Client: My target is a B box-type domain-containing protein from a Thermoprotei archaeon, possibly just one domain of it. The site spans a helical patch and the neighbouring strands and loops.

Target: MECEICGNSVKVVNVCKICGRVVCSYDFNKSKNICLACEMALCEICGTYLSIGYCKKCERLICEDCSVKVGAEYICRECMRYDHEKR

Starting minibinder, 85 residues: PPNDIKKKSKKEQFQILKKQAKKLAEDDPELKKLVDEFIDAAENEVEKAADKLKKMKKAAEEHPDDKDYKIAASILLVMLRLVRN

Here is the predicted structure of the unmutated complex.
């Protein structure tokens, strides 16, 4: 089988829970059952869902659940709390 | 041993995501066009890449039943951060 990330021929394959790609163990996160590409795209606040944008304040990748939309921009829940505390 | 993404260069991370986005879109001509246009912009005219991502995100809203569009949008979002940072 050929790894869909690195292209190497491998005997042991893993299937990404999010995108369904078949990848070698070198390009797979066994704790989350996701491939390297999907792991790179996860929300940096919760680590669970795919990101939909950047936080305007900290530039972290954030998912719908961890973001507040302010006009055309997103602010993460952690930066919203910080702004509120900083009156 | 698992691959540590943090040890890969930004160029290597970008190429990984590029391969994944192209593979994800290979069977859907509309998705493929959106992905290919973003990649071309990200590699050649970075300031236009954000507009191409906007088009990708709009397409994902228009295809709520096709998870590949949201996955592609998230992959392209990371690619944009890599080329801007």

Consultant: The binder meets that site mainly through its N-terminal loop and helices 1 and 4. All structures and outcomes here are computed, and none has been measured in an experiment.

Client: What does R81->K do in binder helix 4?

Consultant: Predicted affinity is about the same. Arginine forms a salt bridge with target E44, hydrogen-bonds to E59's backbone and touches Y54 and L61. Lysine, also positive, keeps all but the Y54 contacts. The start remains the running best.

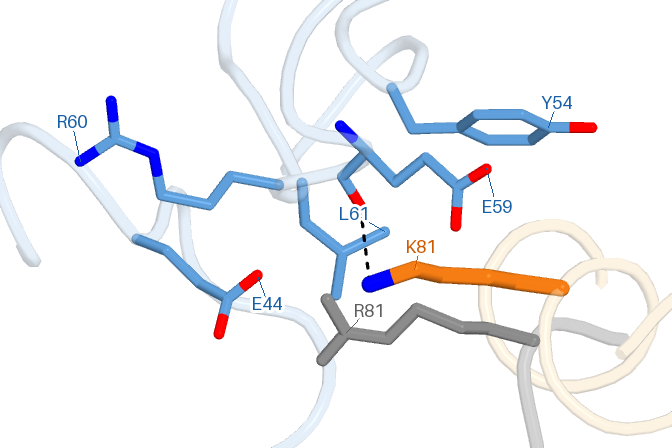
R81->K near target E44, Y54, E59 and L61, with the old side chain gray, the new one orange and target residues blue. Dashes in these pictures mark polar contacts in a single prediction; only those that persist from model to model count as bonds in the text.

Client: And L77->R, in the same helix?

Consultant: It is predicted to impair binding, so leucine stays. Leucine lies across target S51 through Y54 and L61. The mutant cannot be placed reliably, so its contacts offer no explanation.

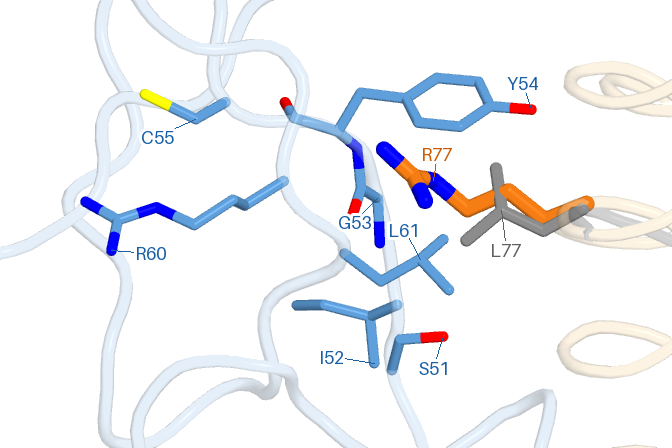
L77->R laid onto the earlier design's pose, beside target S51 through Y54 and L61.

Client: What about R81->A?

Consultant: The modelled interaction is about as strong, and the swap is not kept. Alanine touches only target Y54, giving up E44, E59 and L61. The salt bridge seems dispensable, perhaps because water competes for those charges.

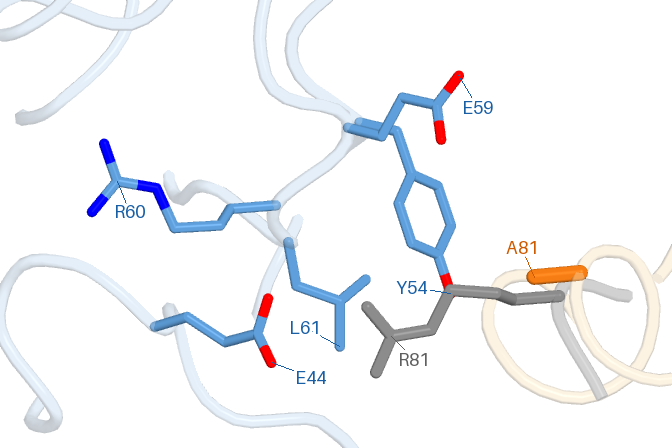
R81->A beside target E44, Y54, E59 and L61.

Client: How does L17->F fare in helix 1?

Consultant: Expected affinity hardly moves, and leucine stays. Both hydrophobic side chains rest against target A37 and M40. The ring fits, although binder Q13 and V78 lose touch with M40.

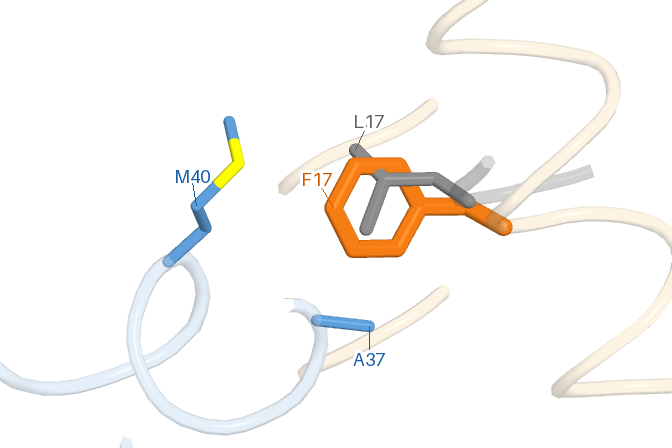
L17->F beside target A37 and M40.

Client: And Q13->W, a turn earlier?

Consultant: No real change in binding is predicted, so glutamine remains. Tryptophan keeps the contact with target M40 and adds L36. However, binder I5 leaves L36 and binder N3 loses its backbone hydrogen bond with target Y26, which may cancel the gain.

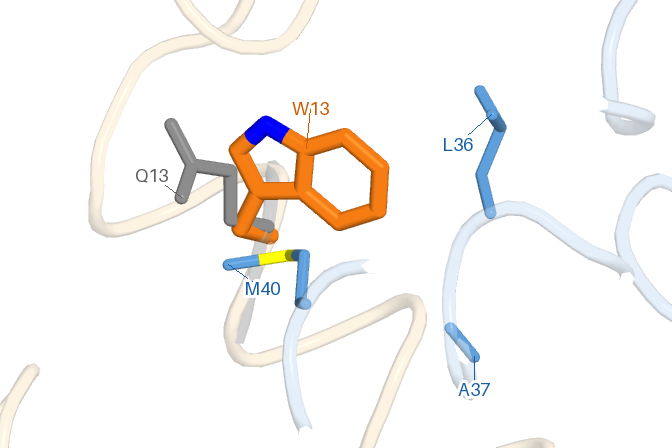
Q13->W beside target L36, A37 and M40.

Client: What does N3->Q do in the N-terminal loop?

Consultant: Predicted affinity stays level. Both amides touch target Y26, pair with its backbone and hydrogen-bond to D27. The longer glutamine also reaches L36, to no evident benefit, and is not adopted.

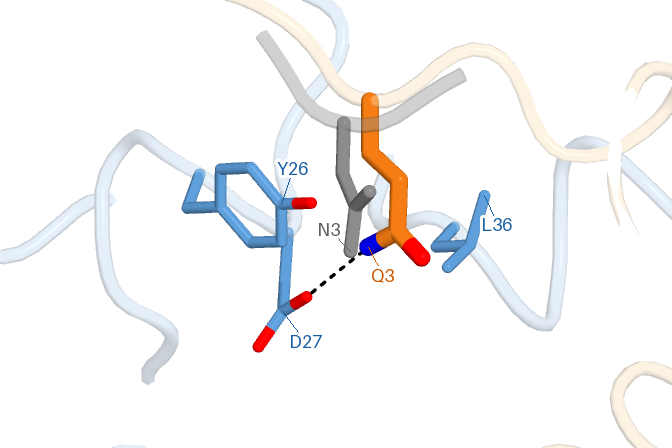
N3->Q beside target Y26, D27 and L36.

Client: Back in helix 1, what about L17->K?

Consultant: That is expected to reduce affinity sharply, and it is dropped. The mutant has no dependable placement. Leucine covers target A37 and M40, and since phenylalanine is tolerated, I infer that this nonpolar patch resists burying a charge.

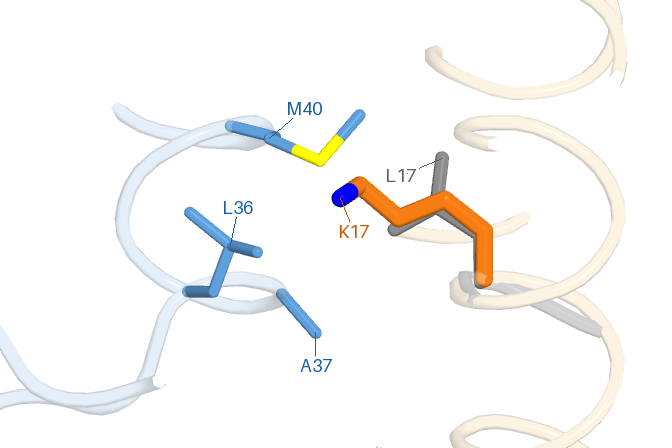
L17->K laid onto the earlier design's pose, near target L36, A37 and M40.

Client: And L24->R, further along that helix?

Consultant: The modelled interface neither improves nor deteriorates, so leucine stays. It only grazes target R21, whereas arginine contacts C19 and R21, and binder D68 gains a salt bridge to R21. Repulsion between the neighbouring arginines may offset those gains.

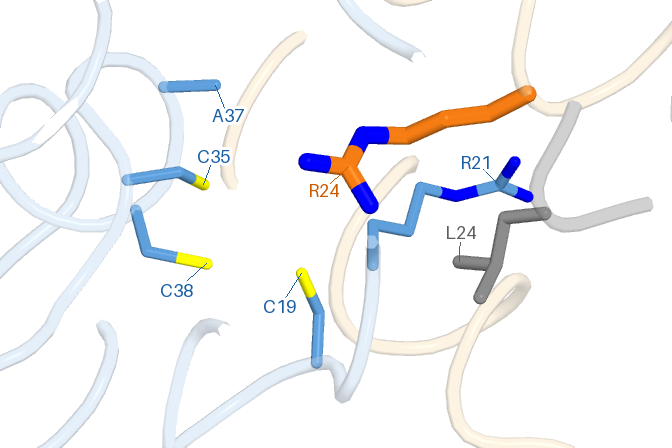
L24->R near target C19 and R21.

Client: What happens with I71->L in helix 4?

Consultant: Binding is predicted to be much the same. Isoleucine sits against target I18, C19 and L50. Leucine, equally hydrophobic but differently branched, loses I18 at little apparent cost. The start is still the running best.

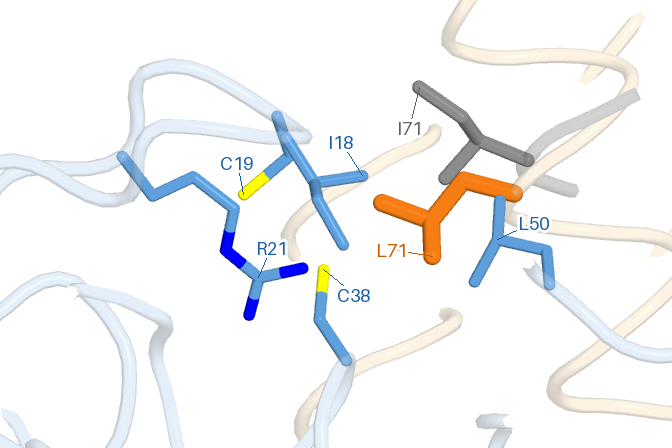
I71->L beside target I18, C19 and L50.

Client: Suppose P1->Y, N3->W and I5->T in the loop come together with R81->A?

Consultant: Predicted affinity is lower, and none is kept. In the running best, binder P1 brushes target Y26, N3 engages Y26 and D27, and I5 covers L36 and M40. The mutant's placement is uncertain. R81->A is neutral alone, which casts suspicion on the loop swaps without singling one out.

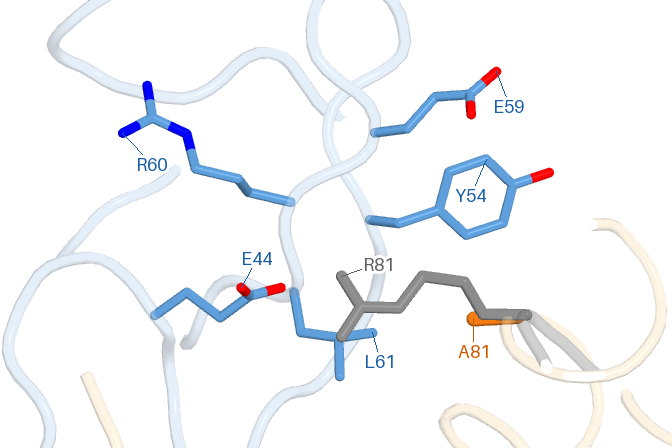
R81->A, one of this mutant's swaps, with target E44, Y54, E59 and L61.

Client: How about K23->R in helix 1?

Consultant: It leaves modelled binding essentially unchanged and is not carried forward. Arginine keeps the backbone hydrogen bond with target R21, but shifts its packing from R21 to E4, where it forms a salt bridge. Again, a charge pair seems to count for little.

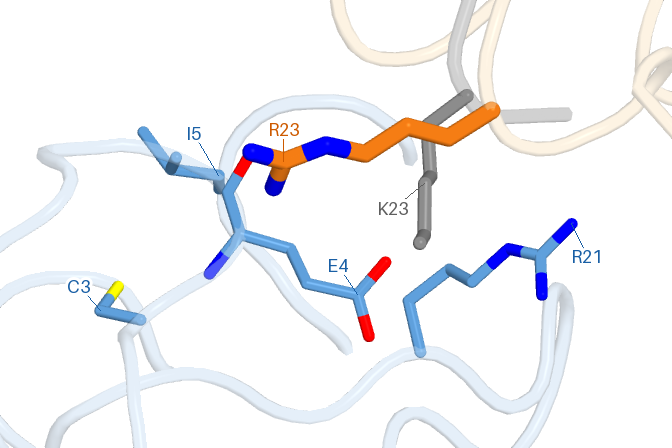
K23->R beside target E4 and R21.

Client: And Q20->M, in the same helix?

Consultant: The modelled interaction gets much stronger, and this mutant becomes the running best. Glutamine hydrogen-bonds with target R21 and touches A37. Methionine gives up the hydrogen bonds, stays against both residues and adds target I5 and C19. A flexible, nonpolar chain probably suits this largely hydrophobic spot better than an amide, which is costly to strip of water. The binder's loop contacts also shift.

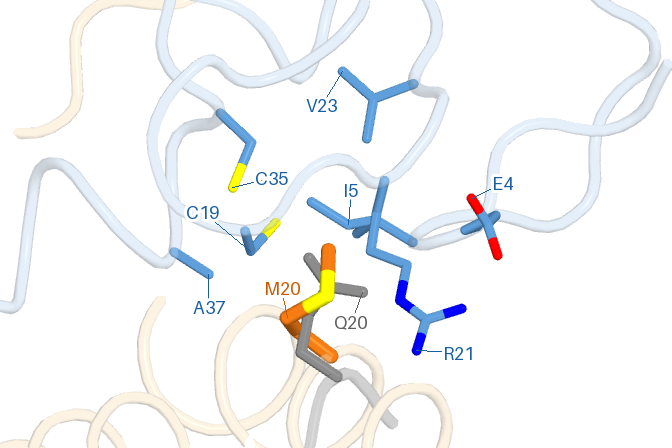
Q20->M among target I5, C19, R21 and A37.

Client: With M20 in place, what does I75->Y do in helix 4?

Consultant: It is expected to enhance affinity, and it joins the running best. Isoleucine scarcely reaches target A37 and A41, while tyrosine settles against both and C38, plausibly filling a gap. Binder N3 also regains hydrogen bonds with target Y26 and D27, though binder I16 loses contact with A37.

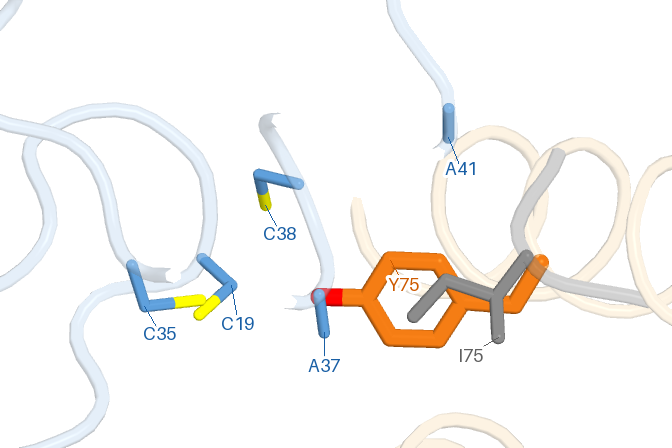
I75->Y beside target A37, C38 and A41.

Client: What does L77->R do in this background?

Consultant: The modelled interface deteriorates, so the running best stands. Arginine keeps most of leucine's contacts and adds hydrogen bonds to the backbones of target S51 and I52. Meanwhile, binder K57 loses its bond to I52, and binder N3 loses bonds with Y26 and D27. Those losses may outweigh the gains here.

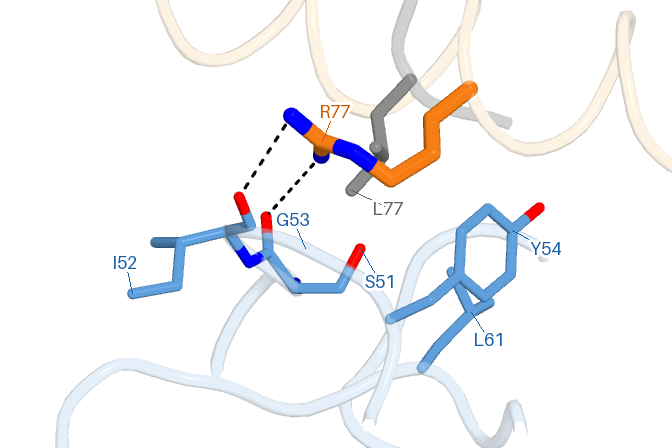
L77->R beside target S51 through Y54 and L61.

Client: What about K8->R in the loop, with L17->F, M20->A and V78->I in the helices?

Consultant: Predicted affinity is far lower, and the set is discarded. Alanine makes a backbone hydrogen bond with target R21 but loses methionine's packing against target E4, I5, R21 and A37. Binder position 8 leaves target L36, F17 keeps leucine's partners, and I78 adds M40 to valine's A41 and L61. Losing methionine is the likeliest cause, though this mutant does not isolate it.

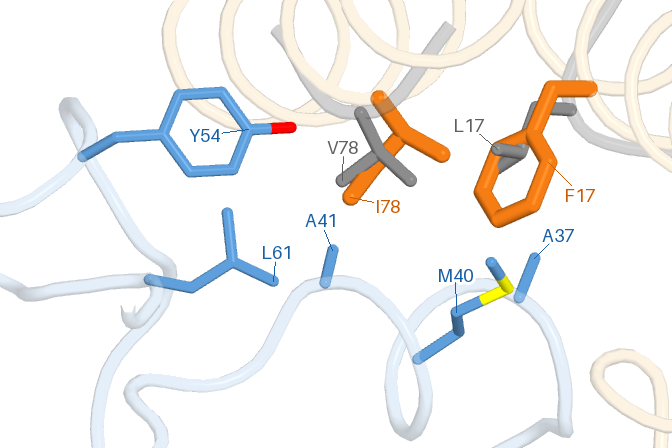
V78->I and L17->F near target A37, M40, A41 and L61.

Client: And P1->G, P2->H and K8->Y in the loop, with L77->R?

Consultant: Together they are predicted to improve binding, giving a new running best. Neither G1 nor H2 holds a steady contact. Y8 keeps lysine's contact with target L36, lies against Y26 and hydrogen-bonds to D27, while binder K7 replaces N3 at Y26. R77 covers leucine's old partners and hydrogen-bonds to target S51 and I52, and binder K57 gains a bond to target Y74. Since L77->R alone is unfavorable in both earlier backgrounds, the altered loop may compensate for it or change how it fits. No single swap can take the credit.

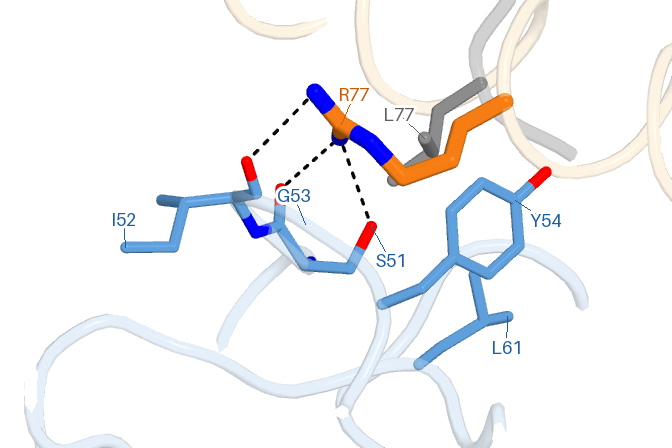
L77->R, one of this mutant's swaps, beside target S51 through Y54 and L61.

Client: Which design is best overall?

Consultant: That one, carrying P1->G, P2->H, K8->Y, Q20->M, I75->Y and L77->R. Its predicted affinity is far higher than the start's, and its interface is modelled with confidence.

Final design: GHNDIKKYSKKEQFQILKKMAKKLAEDDPELKKLVDEFIDAAENEVEKAADKLKKMKKAAEEHPDDKDYKIAASYLRVMLRLVRN

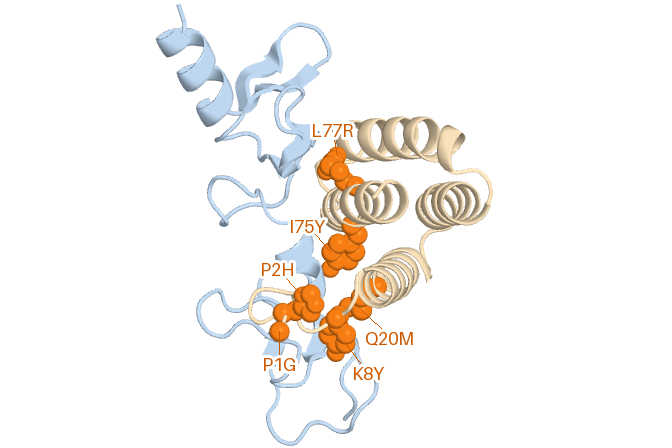
The whole final complex, with the target pale blue, the binder pale orange and side chains that differ from the start as orange spheres.

Client: So what does this target want from a binder?

Consultant: The predictions favor hydrophobic coverage around target A37. The clearest gains come from methionine at binder position 20, reaching target I5 and R21, and tyrosine at 75, against C38 and A41. Binder position 17 suits leucine or phenylalanine over A37 and M40, and 71 suits isoleucine or leucine against C19 and L50. Tyrosine at 8 and arginine at 77 are supported only as a set with the swaps at 1 and 2.

The predictions argue against lysine at 17, arginine at 77 on its own and, less directly, a small residue at 20. Salt bridges from binder positions 23 and 81 make little computed difference, so close nonpolar packing looks more useful here than extra charge pairs.